Student: The target is phospholipase D from a Neorhizobium species: MMGMRAALTFLILSAIPAFADQADVTVCFTPAQQCEPKIVEAIDGAHDTIKVQAYGFTSQPIIHALQRAAQRGVEVLAILDKTNEKRYSGATLLEAYGIPVWIDYEPAIAHNKVIIVDGHLTIGGSFNYSANAEKRNAENVTFTESKPIAARFIENWKSRLTASREFEPPASQ

The starting minibinder is: LTPEDVAEFERAFAEFERKKALYRASAGSSGEEHARTEAAFAVATDEYVRVVFELIRKLEEENQ

Tutor: All the structures and binding effects we discuss are computed, not measured.

Student: Can the F9L, F16Y variant out-bind the starting design?

Tutor: No, it is predicted to fall short, so the start stays. In the binder's first helix, Phe9 rests against the target's Arg87 and Tyr88, while the smaller leucine reaches only Tyr88. Binder position 16 keeps touching target Ala96. Losing the ring at 9 may hurt, but either mutation could be responsible.

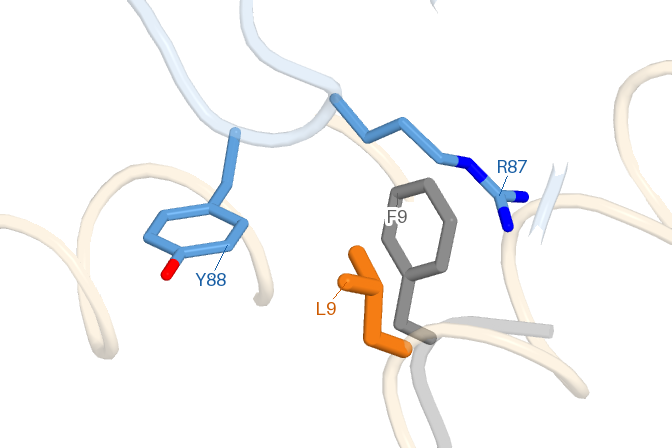
F9L beside target Arg87 and Tyr88, with the old side chain gray, the new one orange and target residues blue. In every panel, a dashed line is a polar contact in that particular model; the text goes by what most predictions agree on, which may be fewer bonds.

Student: Can I order P3E with L59E without worrying about losing binding?

Tutor: Yes, binding is predicted to improve, and both carry forward. Binder position 3 makes no lasting contact. In the second helix, Leu59 only leans on target Tyr88; glutamate keeps that contact, adds a hydrogen bond to it and forms a salt bridge with target Lys86. An acid plausibly suits this polar, positively charged loop.

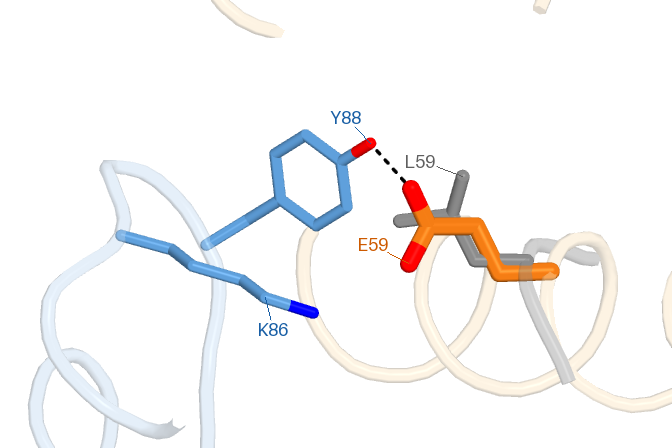
L59E with target Lys86 and Tyr88.

Student: E10D, F13D, A21Q and T45Q: good idea or bad idea?

Tutor: Good idea: predicted affinity rises, and all four join the best design so far. The binder's Asp10 keeps the salt bridge to target Arg87, while Asp13, replacing a barely engaged ring, takes over the hydrogen bond to target Ser172. Binder Gln45 still lies against target Tyr97 and now hydrogen-bonds to the Ala96 backbone. Binder Tyr48 gains a hydrogen bond to target Thr92, though the bridge to Lys86 drops out. Position 21 makes no steady contact, and no single mutation can take the credit.

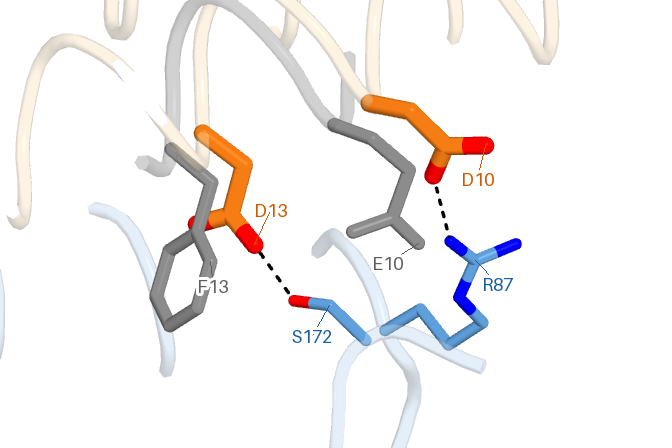
E10D and F13D with target Arg87 and Ser172.

Student: Is binding better after S30P and T37R, or not?

Tutor: Not better; the prediction is about the same, so neither is kept. These binder positions, in the connecting loop and second helix, have no steady hold on the target before or after.

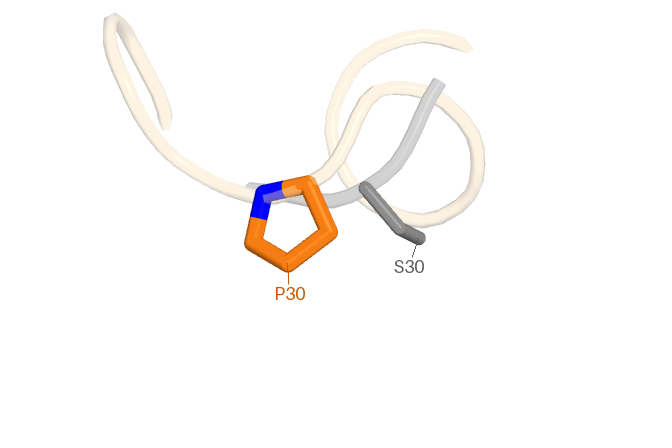
S30P, with no target residue close enough to draw.

Student: Describe how the F9Q, E59F variant binds compared with the best design so far.

Tutor: It is predicted to bind far more weakly and is dropped. Binder Gln9 still touches target Arg87 and Tyr88, even hydrogen-bonding to the Arg87 backbone, but lacks a broad aromatic face. Binder Phe59 lies against Tyr88 without glutamate's hydrogen bond. Swapping the polar and aromatic roles seems to suit this loop poorly.

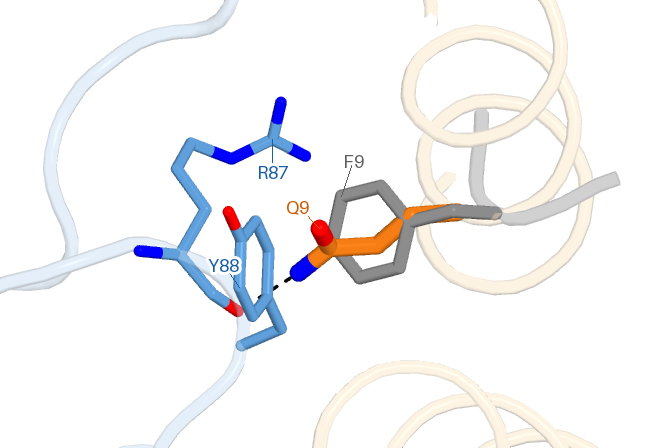
F9Q with target Arg87 and Tyr88.

Student: Can F9V, D13E, Y48W and F53M together beat the best design so far?

Tutor: No, they fall far short in the prediction. Binder Val9 loses target Arg87, while Glu13 trades the Ser172 hydrogen bond for a bridge to that arginine. Binder Trp48 lacks the hydroxyl that bonds to target Thr92, and Glu59 lets go of target Tyr88. Binder Met53 retains phenylalanine's partners on the target helices: Gln60, Ile63, His64 and Leu93. The blame cannot be divided.

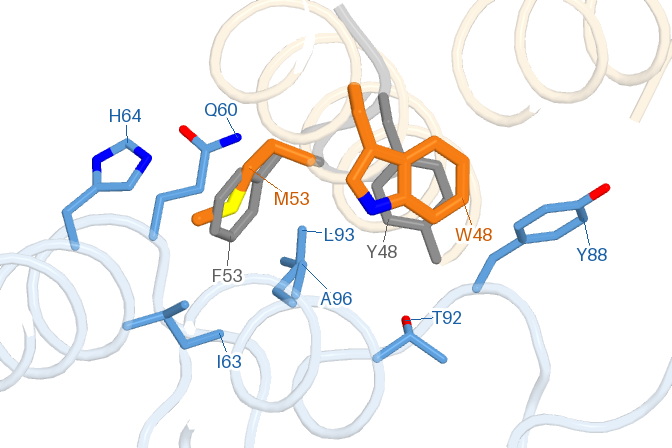
F53M and Y48W among target Gln60, Ile63, His64, Thr92, Leu93 and Ala96.

Student: Could I safely order F16H, T37H, Q45T and E59L?

Tutor: No, binding is expected to drop. Binder Thr45 gives up the hydrogen bond to the target's Ala96 backbone, and Leu59 only grazes target Tyr88. Binder His16 still meets Ala96, and His37 has no steady partner. Undoing the polar contacts at 45 and 59 is a plausible cause.

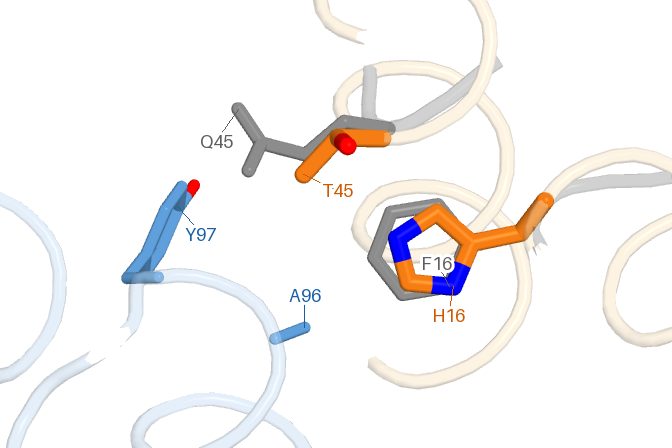
Q45T and F16H with target Ala96 and Tyr97.

Student: Are F9L, D10Q, D13E and F53V a good idea?

Tutor: A bad one; predicted binding drops. Binder Leu9 loses target Tyr88, and neutral Gln10 gives up the Arg87 salt bridge, although Glu13 supplies one. Binder Val53 keeps target Gln60 and Leu93 but misses Ile63 and His64, suggesting it is too small for that patch.

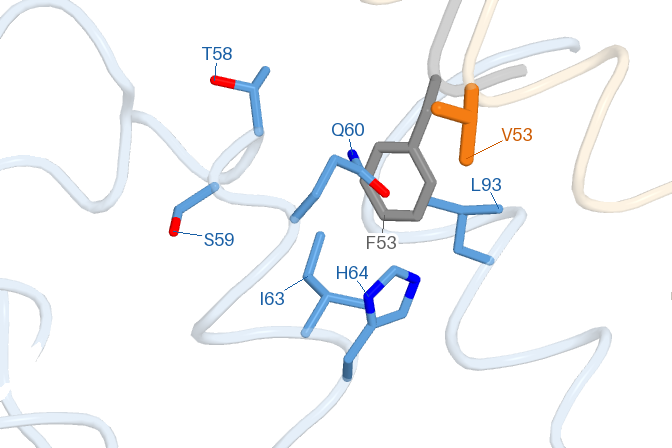
F53V near target Gln60, Ile63, His64 and Leu93.

Student: Is binding better after L1M, F9L, Y48H and E59D?

Tutor: No, it is predicted to be far worse. Binder Met1 and Asp59 preserve their predecessors' contacts with target Tyr88, but Leu9 loses that ring. Binder His48 drops the hydrogen bond to target Thr92 and hardly reaches Ala96. Shrinking the side chains at 9 and 48 may leave both sites poorly covered.

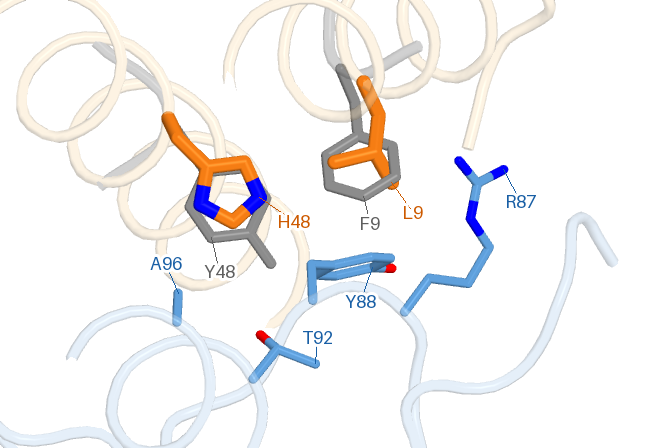
F9L and Y48H with target Arg87, Tyr88, Thr92 and Ala96.

Student: How does the F9L, D10E, Y48H, F53Y variant compare?

Tutor: Its predicted binding is far weaker, and no reliable placement emerges, so new contacts cannot be read. The mutations alter all three binder rings at 9, 48 and 53, along with the acid facing target Arg87, which may be too much disturbance at once.

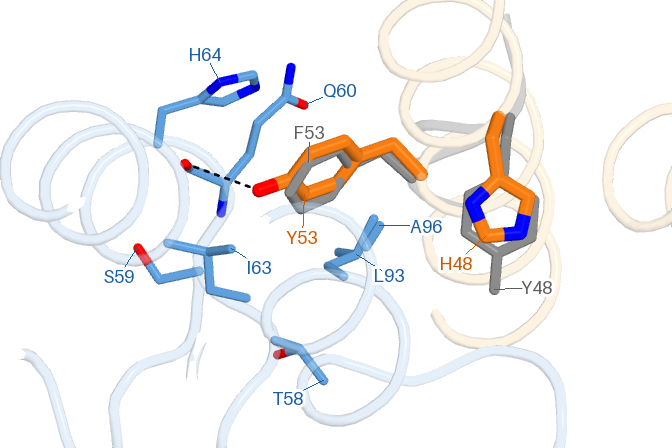
F53Y and Y48H near target Gln60, Ile63, His64, Leu93 and Ala96.

Student: Can I56T with E59L out-bind the best design so far?

Tutor: No, it is predicted to fall far short, with its position on the target uncertain. Binder Ile56 normally nestles against target Thr58 and Ser89, and threonine offers less nonpolar surface. Leu59 cannot make glutamate's hydrogen bond to target Tyr88. Either loss could matter.

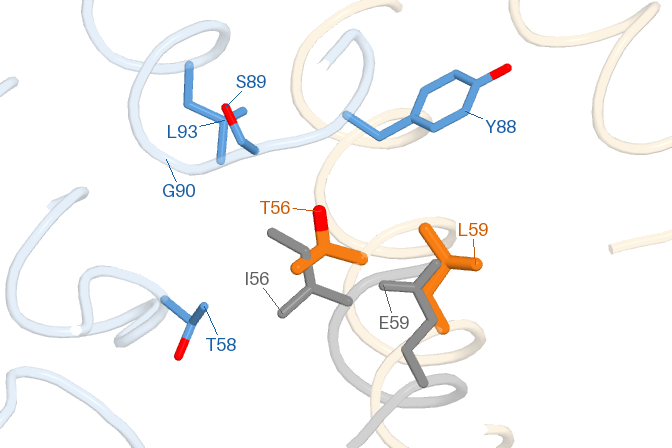
I56T and E59L near target Thr58, Tyr88 and Ser89.

Student: Can I order L1V with T37R without losing binding?

Tutor: Yes, binding is expected to improve, and both carry forward. At the binder's tip, Val1 only brushes target Tyr88, where leucine sat against it, and Arg37 makes no steady contact. Those contacts do not explain the gain, and T37R showed no benefit when paired with S30P.

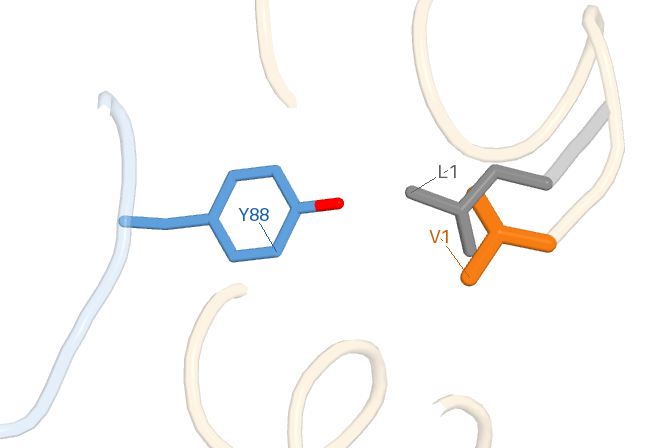
L1V beside target Tyr88.

Student: V1W and F53H: good or bad for binding?

Tutor: Bad; predicted affinity falls sharply. Binder Trp1 lies against target Tyr88 and hydrogen-bonds to it, but Glu59 loses its hold there, perhaps displaced. Binder His53 keeps phenylalanine's neighbors and adds a hydrogen bond to target His64, yet may be too polar beside Ile63 and Leu93. New hydrogen bonds do not guarantee a gain.

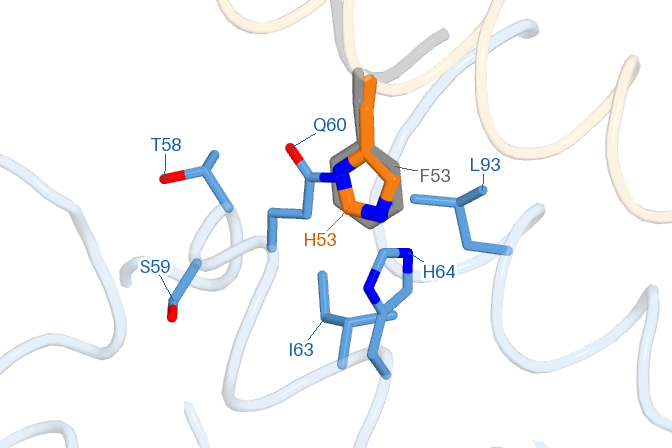
F53H near target Gln60, Ile63, His64 and Leu93.

Student: Do V1L, D10F, F16V and Y48L make binding better, or not?

Tutor: They make it far worse in the prediction, leaving no trustworthy arrangement to inspect. Binder Phe10 cannot form a salt bridge with target Arg87, and Val16 and Leu48 replace the rings that cover target Ala96. Losing both charge pairing and coverage could account for it.

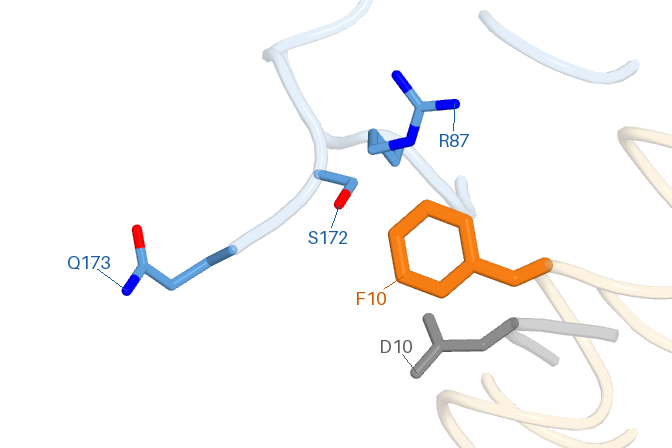
D10F with target Arg87, Ser172 and Gln173.

Student: Describe how the V1M, Q45M, E59A, Q64T variant binds.

Tutor: More weakly than the best design so far, as modelled. Binder Met1 touches target Tyr88 more fully, and Thr64 still meets target Arg136. But binder Met45 loses the hydrogen bond to the target's Ala96 backbone, and Ala59 abandons both Tyr88 and the Lys86 salt bridge, which the best design has regained. Those polar losses are the likelier cause.

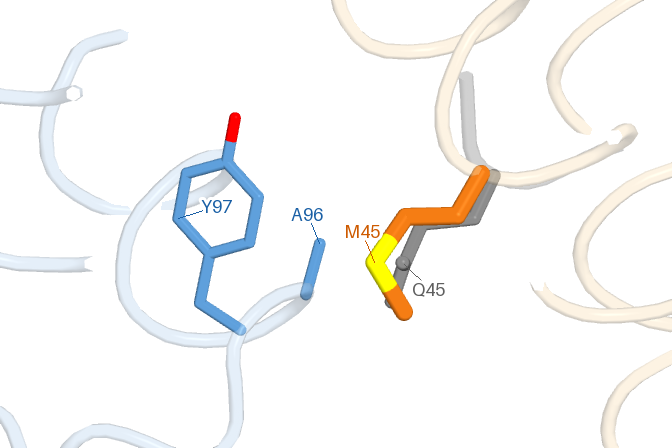
Q45M with target Ala96 and Tyr97.

Student: Can E38R with A39S out-bind the best design so far?

Tutor: No, the prediction is roughly a tie, so neither is kept. These positions in the binder's second helix have no steady target contact either way, which may be why even a charge reversal matters little.

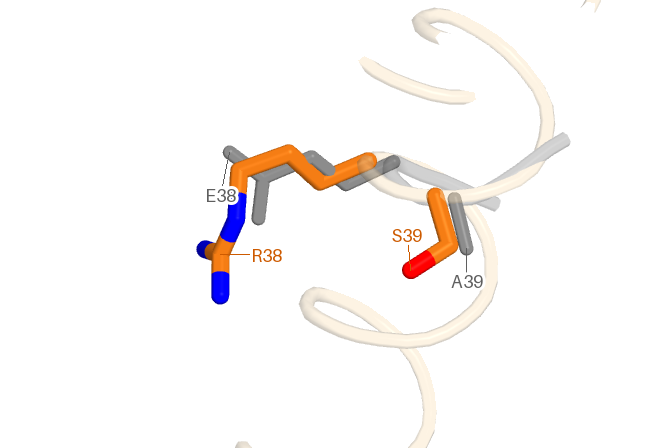
E38R and A39S, with no target residue near enough to show.

Student: Which design is best overall?

Tutor: The one from round twelve, carrying L1V, P3E, E10D, F13D, A21Q, T37R, T45Q and L59E. Its modelled interface is confident, and it is predicted to bind far better than the start: VTEEDVAEFDRADAEFERKKQLYRASAGSSGEEHARREAAFAVAQDEYVRVVFELIRKEEEENQ

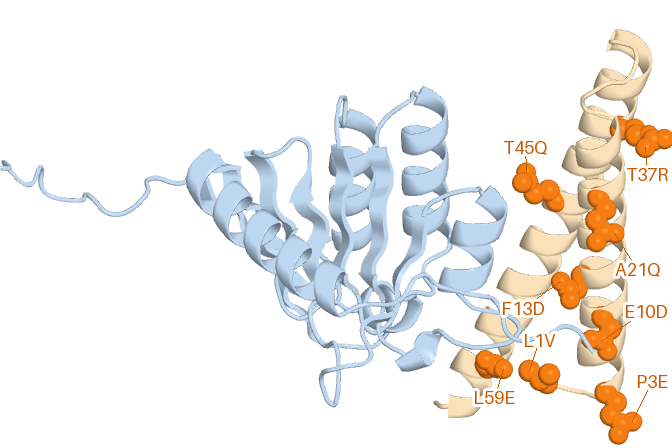
The final complex, with the target pale blue, the binder pale orange and side chains that differ from the start as orange spheres.

Student: What does this target want from a binder?

Tutor: The predictions favor a nonpolar core with well-placed polar partners, though grouped mutations make each preference an inference. In the core, binder Phe53 covers target Gln60, Ile63, His64 and Leu93, and Phe9 lies against target Arg87 and Tyr88. Binder Phe16 and Tyr48 cover target Ala96, with the tyrosine hydroxyl bonding to Thr92. Binder Val49, Val52, Leu55 and Ile56 supply aliphatic packing around target Tyr88, Ser89, Leu93 and Tyr97.

Around that core, the predictions favor an acid at binder position 10 for target Arg87, glutamate at 59 for Lys86 and Tyr88, and glutamine at 45 for the Ala96 backbone. Binder Glu60 adds a hydrogen bond to target Thr58. They argue against replacing the rings at 9, 16, 48 and 53, making 59 nonpolar, or accepting a new hydrogen bond at the expense of existing contacts.